Researcher: How does a nanobody grip a site where a strand offers backbone hydrogen bonds and the neighbouring helix mixes hydrophobic side chains with acidic ones? The target is a HicB-like antitoxin domain-containing protein from candidate phyla bacteria.

Its sequence is: MQLNLTSQIWKEGKMYVSYNPELDISTCGRTLNEAKKNLKEAIEAFLEEAEKMGTLKQILKESGFVLEKRKWQAPEFLGWERIPIAI

The starting nanobody, numbered sequentially rather than by an antibody scheme, is: QVQLQESGGGLVQAGGSLRLSCAKSGRTSGLSAMGWFRQAPGKEREFVAAINFINGRTNYADSVKGRFTILRDKGMNTAYLQMNSLEPEDTAVYYCAAGIVRRGRGELYIFWGQGTQVTVSS

Predicted structure:
């Protein structure tokens, strides 16, 4: 199964924190590249375990994925922006 | 492919101390949550302690607060459980667990070790 998922990355102090909004999974690394790799591995471990347990379809449906022609489709990514806020 | 190896269990007299160790191996780099659970004979497995490697936060069951400390190495590969002032009621098989951090739903422990026996004699 092939999926294209979102990686959001921030620097928090010395750590790079990575987050996948589609599955709500977070991890970190000491470098940008490490945080990217760690997030991919966390997602893979989660989905592989879910498949073994027979819960994969339920998890994907609850996360907003849609099954079309026997391929799971992630929620459609439309973009990002930074919104300035004053309070 | 992910394996968790506990060590450090054994027999100790009441009031004594033990340090458990759990090392992750395999495809573990994304697993940012580790914890310890225990199960006494005839009882359900219960939470003992956990650490979130992203922010360093720890959490403890009320029954072990002040006596047990969860510790980590600098990476995300090893967690320790320092157990002080042990009581016979702490006798159980102790399991290491590793998993993922979720921002909205909390930690999910996916992988479990074989367990290590801790026996506290009076």
């Amino acid at each position: 199964m092939q999926l294209n998922l979102t990686s959001q990355i921030w620097k928090e102090g010395k750590m790079y924190v990575s987050y996948n909004p589609e599955l709500d999974i977070s991890t970190c690394g000491r470098t940008l590249n490490e945080a990217k790799k760690n997030l991919k591995e966390a997602i893979e471990a989660f989905l592989e375990e879910a498949e073994k347990m027979g819960t994969l379809k339920q998890i994907l449906k609850e996360s907003g994925f849609v099954l079309e022609k026997r391929k799971w489709q992630a929620p459609e990514f439309l973009g990002w922006e930074r919104i300035p806020i004053a309070i | 492919q992910v394996q968790l190896q506990e060590s450090g269990g054994g027999l100790v007299q009441a009031g004594g101390s033990l340090r458990l160790s759990c090392a992750k191996s395999g495809r573990t780099s994304g697993l940012s949550a580790m914890g310890w659970f225990r199960q006494a004979p005839g009882k359900e497995r219960e939470f003992v302690a956990a650490i979130n490697f992203i922010n360093g936060r720890t959490n403890y069951a009320d029954s072990v607060k002040g006596r047990f400390t969860i510790l980590r190495d600098k990476g995300m590969n090893t967690a320790y459980l320092q157990m002080n002032s042990l009581e016979p009621e702490d006798t159980a098989v102790y399991y290491c667990a590793a998993g993922i951090v979720r921002r909205g739903r909390g930690e999910l422990y996916i992988f479990w070790g074989q367990g290590t026996q801790v026996t506290v004699s009076s």

Modeller: All structures and effects here are computed predictions, and real binding may differ. Each mutant is compared with the working design, the best so far.

Researcher: Is binding lower or higher after I100T in CDR3?

Modeller: Much lower, by prediction, so I100 stays. The isoleucine lies against target I25, A42 and F46, while the mutant cannot be placed reliably. Threonine is probably too small and polar for this hydrophobic patch.

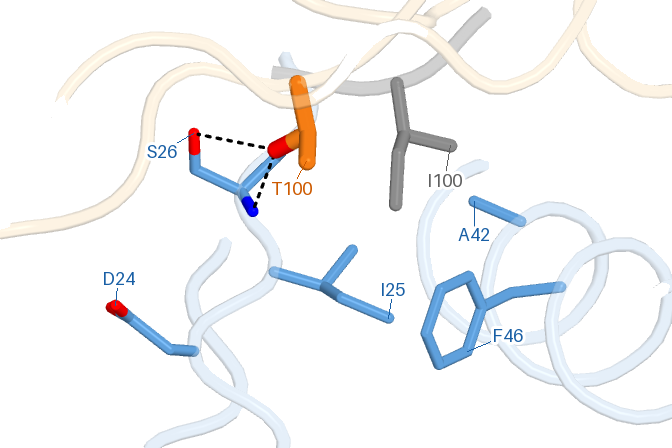
I100T near target I25, A42 and F46, with the old side chain gray, the new one orange and target residues blue. Each close-up shows one of several predicted models, with close polar atoms joined by dashes; the discussion ignores those that don't recur across predictions.

Researcher: Is the CDR1 mutant G30P a stronger binder?

Modeller: No, it is predicted to be far weaker, and we keep glycine. Binder G30 makes a backbone hydrogen bond to target T27; with proline, no dependable arrangement emerges. Proline's ring may forbid the loop shape needed here.

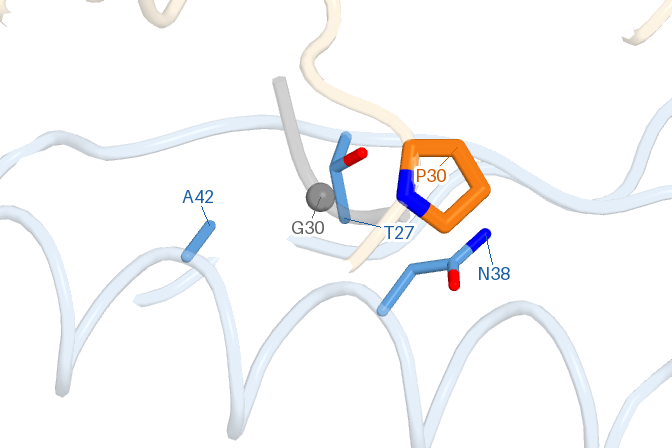
G30P with target T27, N38 and A42.

Researcher: Would R103P in CDR3 help or hurt?

Modeller: It is predicted to help greatly, and joins the working design. Arginine touches target Y19 and pairs backbones with D24. Proline gives up that bond but rests against target Y19, D24 and S26. Binder R105 also gains a backbone bond to target D24, and binder I110 reaches target A45. The ring may both fit this surface and stiffen the loop.

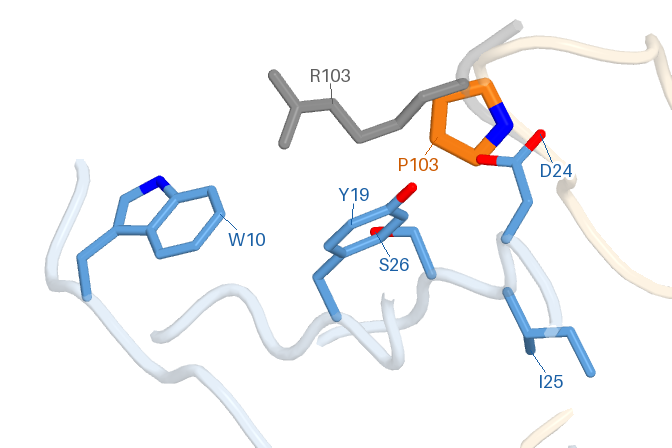
R103P with target Y19, D24 and S26.

Researcher: Is binding lower or higher after I110L in CDR3?

Modeller: Higher in the prediction, so it is carried forward. Both isomers touch target A45 and E49, and binder R105 loses its new bond, so the contacts don't explain the gain. Leucine's branching may suit the helix better.

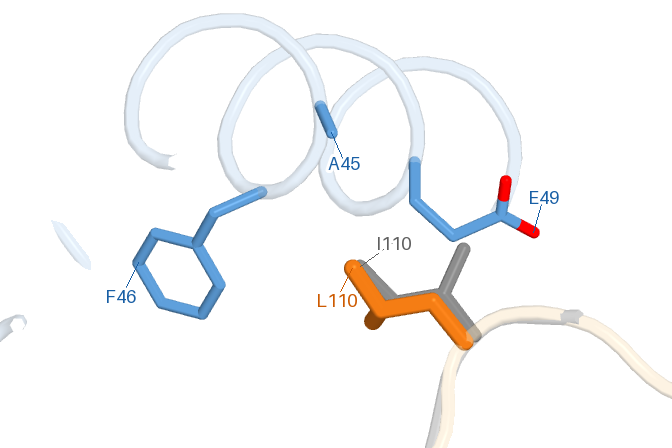
I110L with target A45, F46 and E49.

Researcher: Does G104L in CDR3 make a stronger binder?

Modeller: No, it is expected to bind about as well, and is not adopted. Leucine keeps the backbone bond to target D24 and adds packing there. Binder S32 and R105 gain contacts while binder R102 loses those with target L23 and F46, so the changes may cancel.

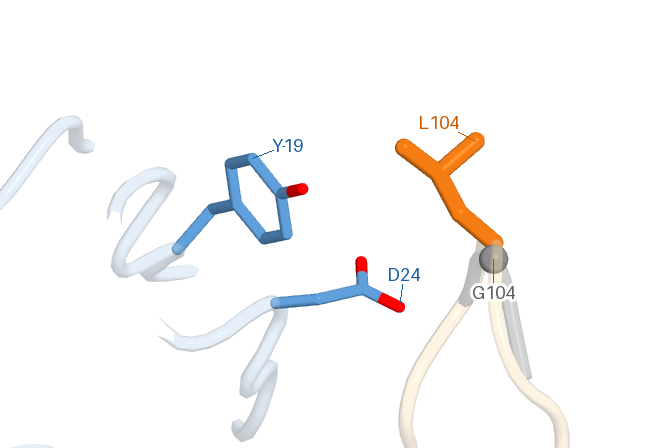
G104L with target Y19 and D24.

Researcher: Would I54T in CDR2 help or hurt?

Modeller: Hurt, the prediction says, so I54 remains. Isoleucine spans target V17, S26, T27 and C28, whereas threonine reaches only the last two. Covering these strands seems to take a larger nonpolar side chain.

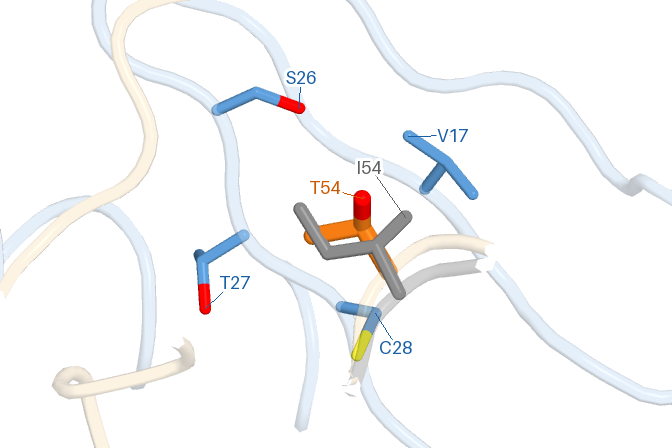
I54T with target V17, S26, T27 and C28.

Researcher: Does binding fall or rise with L110W?

Modeller: Predicted binding falls sharply, and leucine stays. Tryptophan still touches target E49 but trades A45 for F46, while binder I100 loses its contact with F46. The bulky ring may crowd out useful packing.

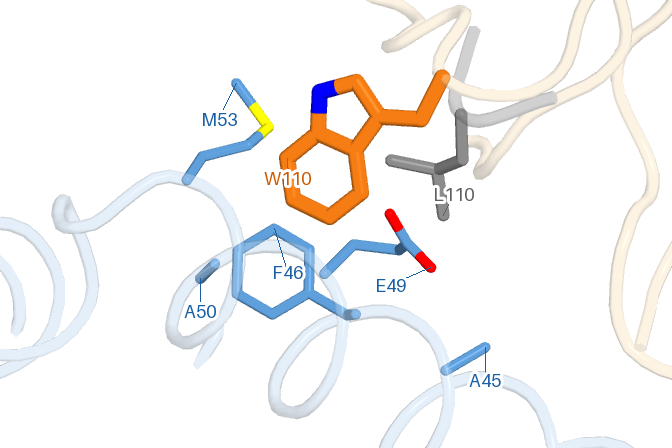
L110W with target A45, F46 and E49.

Researcher: Is the CDR3 mutant with V101P and L108V stronger?

Modeller: No, it is modelled as far weaker, and neither mutation is kept. Proline preserves the backbone pairing with target S26, and valine still touches target F46. Yet despite new hydrogen bonds elsewhere, binder G30 loses target T27 and binder I100 loses target F46. The interface may shift, but neither mutation can be singled out.

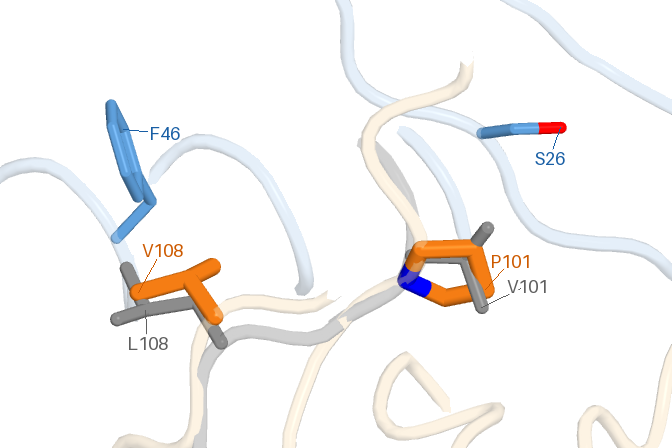
V101P and L108V with target S26 and F46.

Researcher: Would G104K with E107L, both in CDR3, help or hurt?

Modeller: They are predicted to help, and both enter the working design. Lysine keeps glycine's backbone bond to target D24 and adds packing against it. Binder position 107 has no consistent contact before or after. A more positive loop may suit this acidic site, though no new salt bridge appears and the credit cannot be divided.

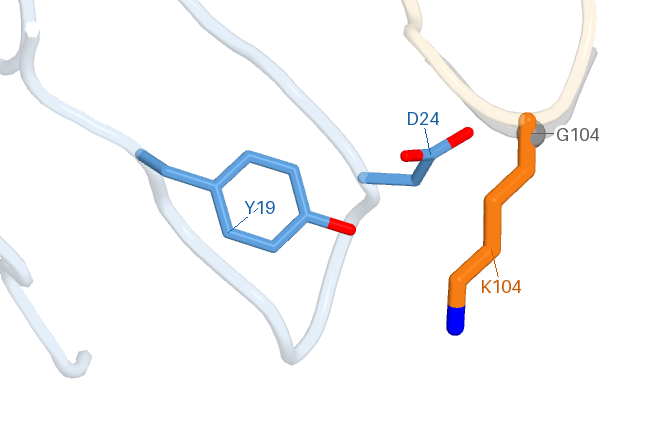
G104K with target Y19 and D24.

Researcher: Is binding lower or higher with R27T in CDR1 plus I100M?

Modeller: Lower, as computed, so both are dropped. Arginine's salt bridge to target E48 gives way to a threonine that only grazes E41. Methionine touches the same three residues as isoleucine, but binder L110 loses target A45. Either the lost charge pair or altered packing could be responsible.

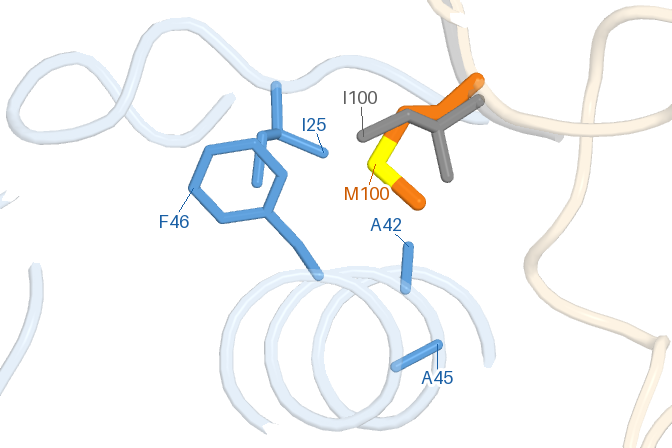
I100M with target I25, A42, A45 and F46.

Researcher: Is the CDR3 mutant F111S a stronger binder?

Modeller: No, it is predicted to be weaker, so F111 stays. In the working design, the ring lies against target E49. Serine makes no lasting contact, and binder G30 loses its bond to target T27. The ring's bulk may help seat the nanobody.

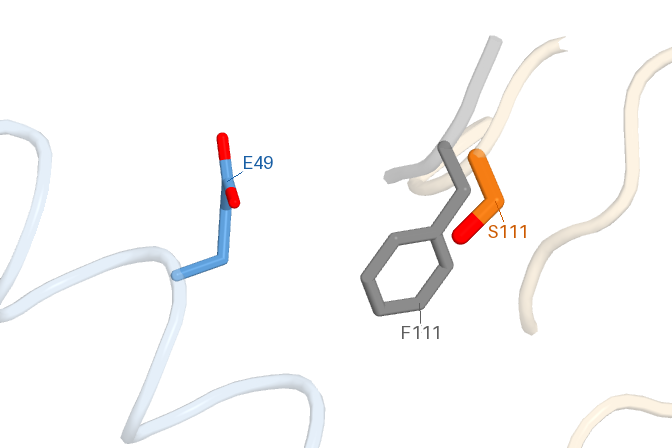
F111S with target E49.

Researcher: Would R102Y in CDR3 help or hurt?

Modeller: It is expected to hurt badly, and arginine is retained. Arginine touches target D24 and F46 and hydrogen-bonds to the backbone of L23 and D24. Tyrosine keeps that packing and adds target I25, but loses both bonds. Extra packing apparently cannot replace arginine's donors or charge.

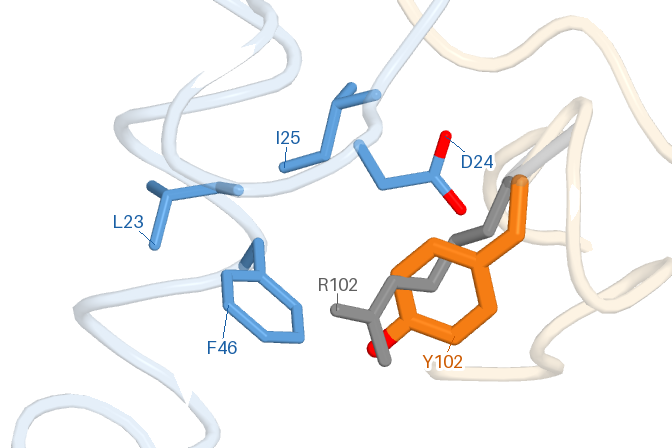
R102Y with target L23, D24, I25 and F46.

Researcher: Is binding lower or higher after S32Q in CDR1?

Modeller: Neither; predicted binding is essentially unchanged, so serine stays. Serine just brushes target S26 and T27, while glutamine leans on T27 and bonds to the C28 backbone. However, binder R27 loses its salt bridge and binder S29 and G30 lose backbone bonds, which may offset the gain.

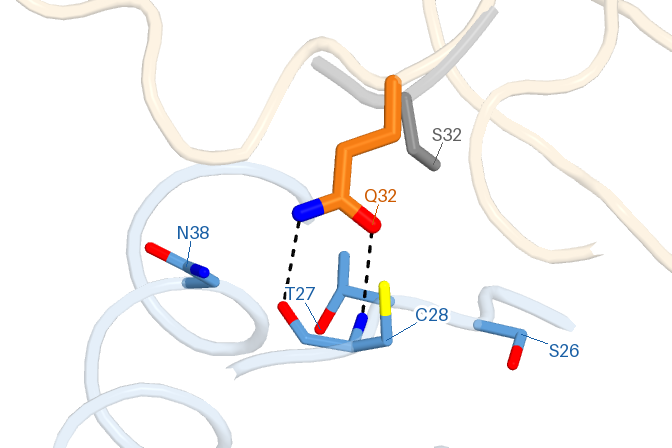
S32Q with target S26, T27 and C28.

Researcher: Do S29R and G30D in CDR1 make a stronger binder?

Modeller: No, a far weaker one by prediction, and both are discarded. Serine's hydrogen bonds to target K37, N38 and E41 vanish, as does glycine's to T27. The new arginine touches target A45 and pairs with E48, which binder R27 loses. The aspartate meets target N38 but sits near E34, where like charges probably repel. Either mutation could do the damage.

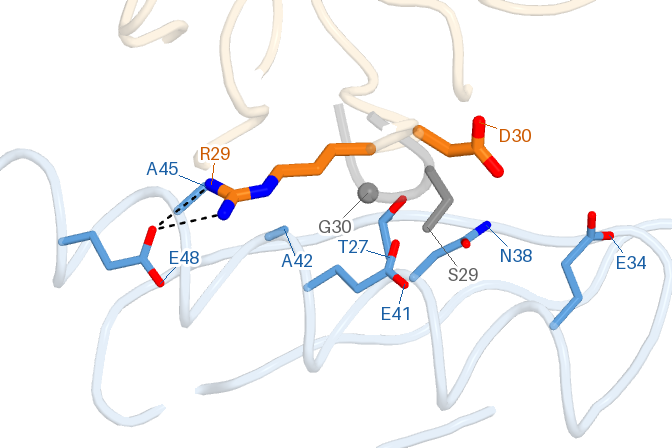
S29R and G30D with target E34, N38, A45 and E48.

Researcher: Would S29A together with R102Y help or hurt?

Modeller: Hurt greatly, according to the prediction, so neither is adopted. Alanine lacks serine's hydroxyl and only skims target N38 and E41, while tyrosine retains just the packing against target D24. R102Y is very costly alone, so alanine's share is unclear.

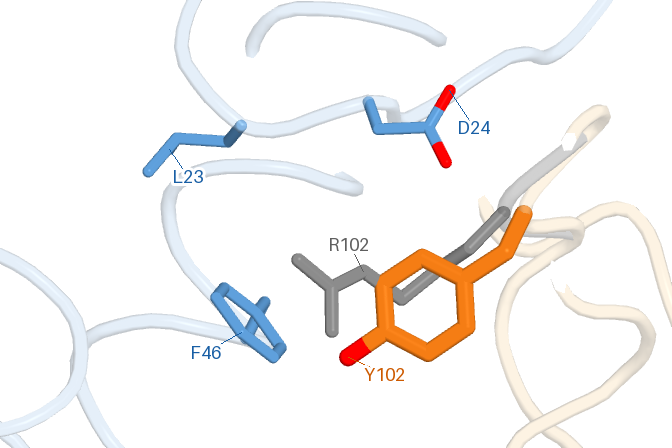
R102Y with target L23, D24 and F46.

Researcher: Is binding lower or higher after K104H?

Modeller: About the same in the prediction, so lysine stays. Histidine preserves lysine's contacts with target D24 and adds hydrogen bonds to Y19 and D24, without evident benefit. That suggests lysine itself is not essential here.

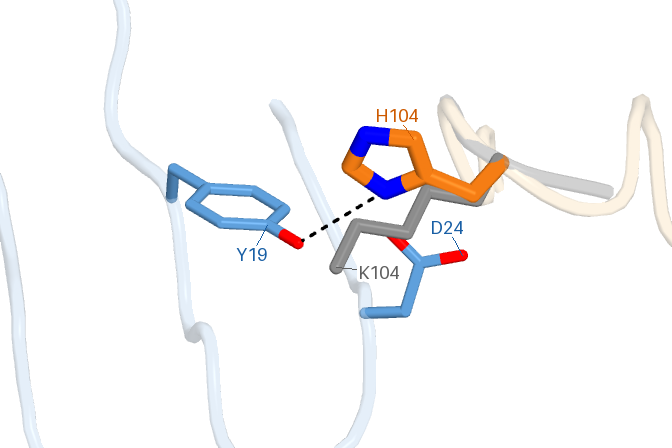
K104H with target Y19 and D24.

Researcher: Which design comes out best overall?

Modeller: The one carrying R103P, G104K, E107L and I110L. It is predicted to bind far better than the start, with a confidently modelled interface.

Its sequence is: QVQLQESGGGLVQAGGSLRLSCAKSGRTSGLSAMGWFRQAPGKEREFVAAINFINGRTNYADSVKGRFTILRDKGMNTAYLQMNSLEPEDTAVYYCAAGIVRPKRGLLYLFWGQGTQVTVSS

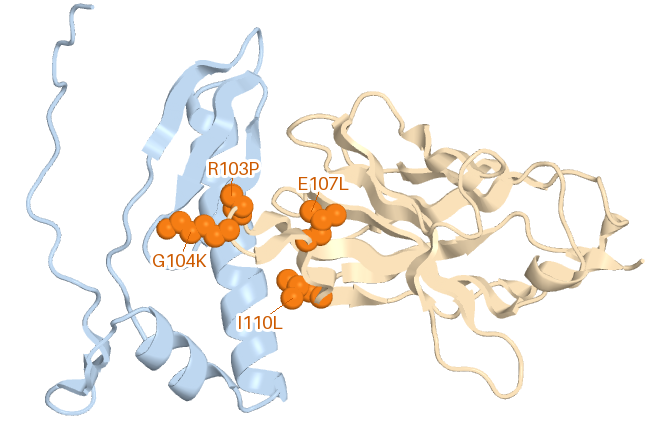
The final complex, with the target pale blue, the binder pale orange and side chains that differ from the start as orange spheres.

Researcher: What does this target want from a binder?

Modeller: The predictions favor well-fitted hydrophobic side chains on the binder: I100 against target I25, A42 and F46, I54 across the strands, and L108, L110 and F111 along the helix. Around target D24 and S26, they favor backbone pairing from binder V101, hydrogen bonds from R102 and proline at 103, while position 104 tolerates variety. In CDR1 they favor glycine at 30 and, less certainly, the hydroxyl of S29 and the positive charge of R27.

They disfavor small polar residues at binder positions 54, 100 and 111, tryptophan at 110, tyrosine at 102, proline at 30 and possibly negative charge near target E34. New contacts appear to offer little when they displace existing ones.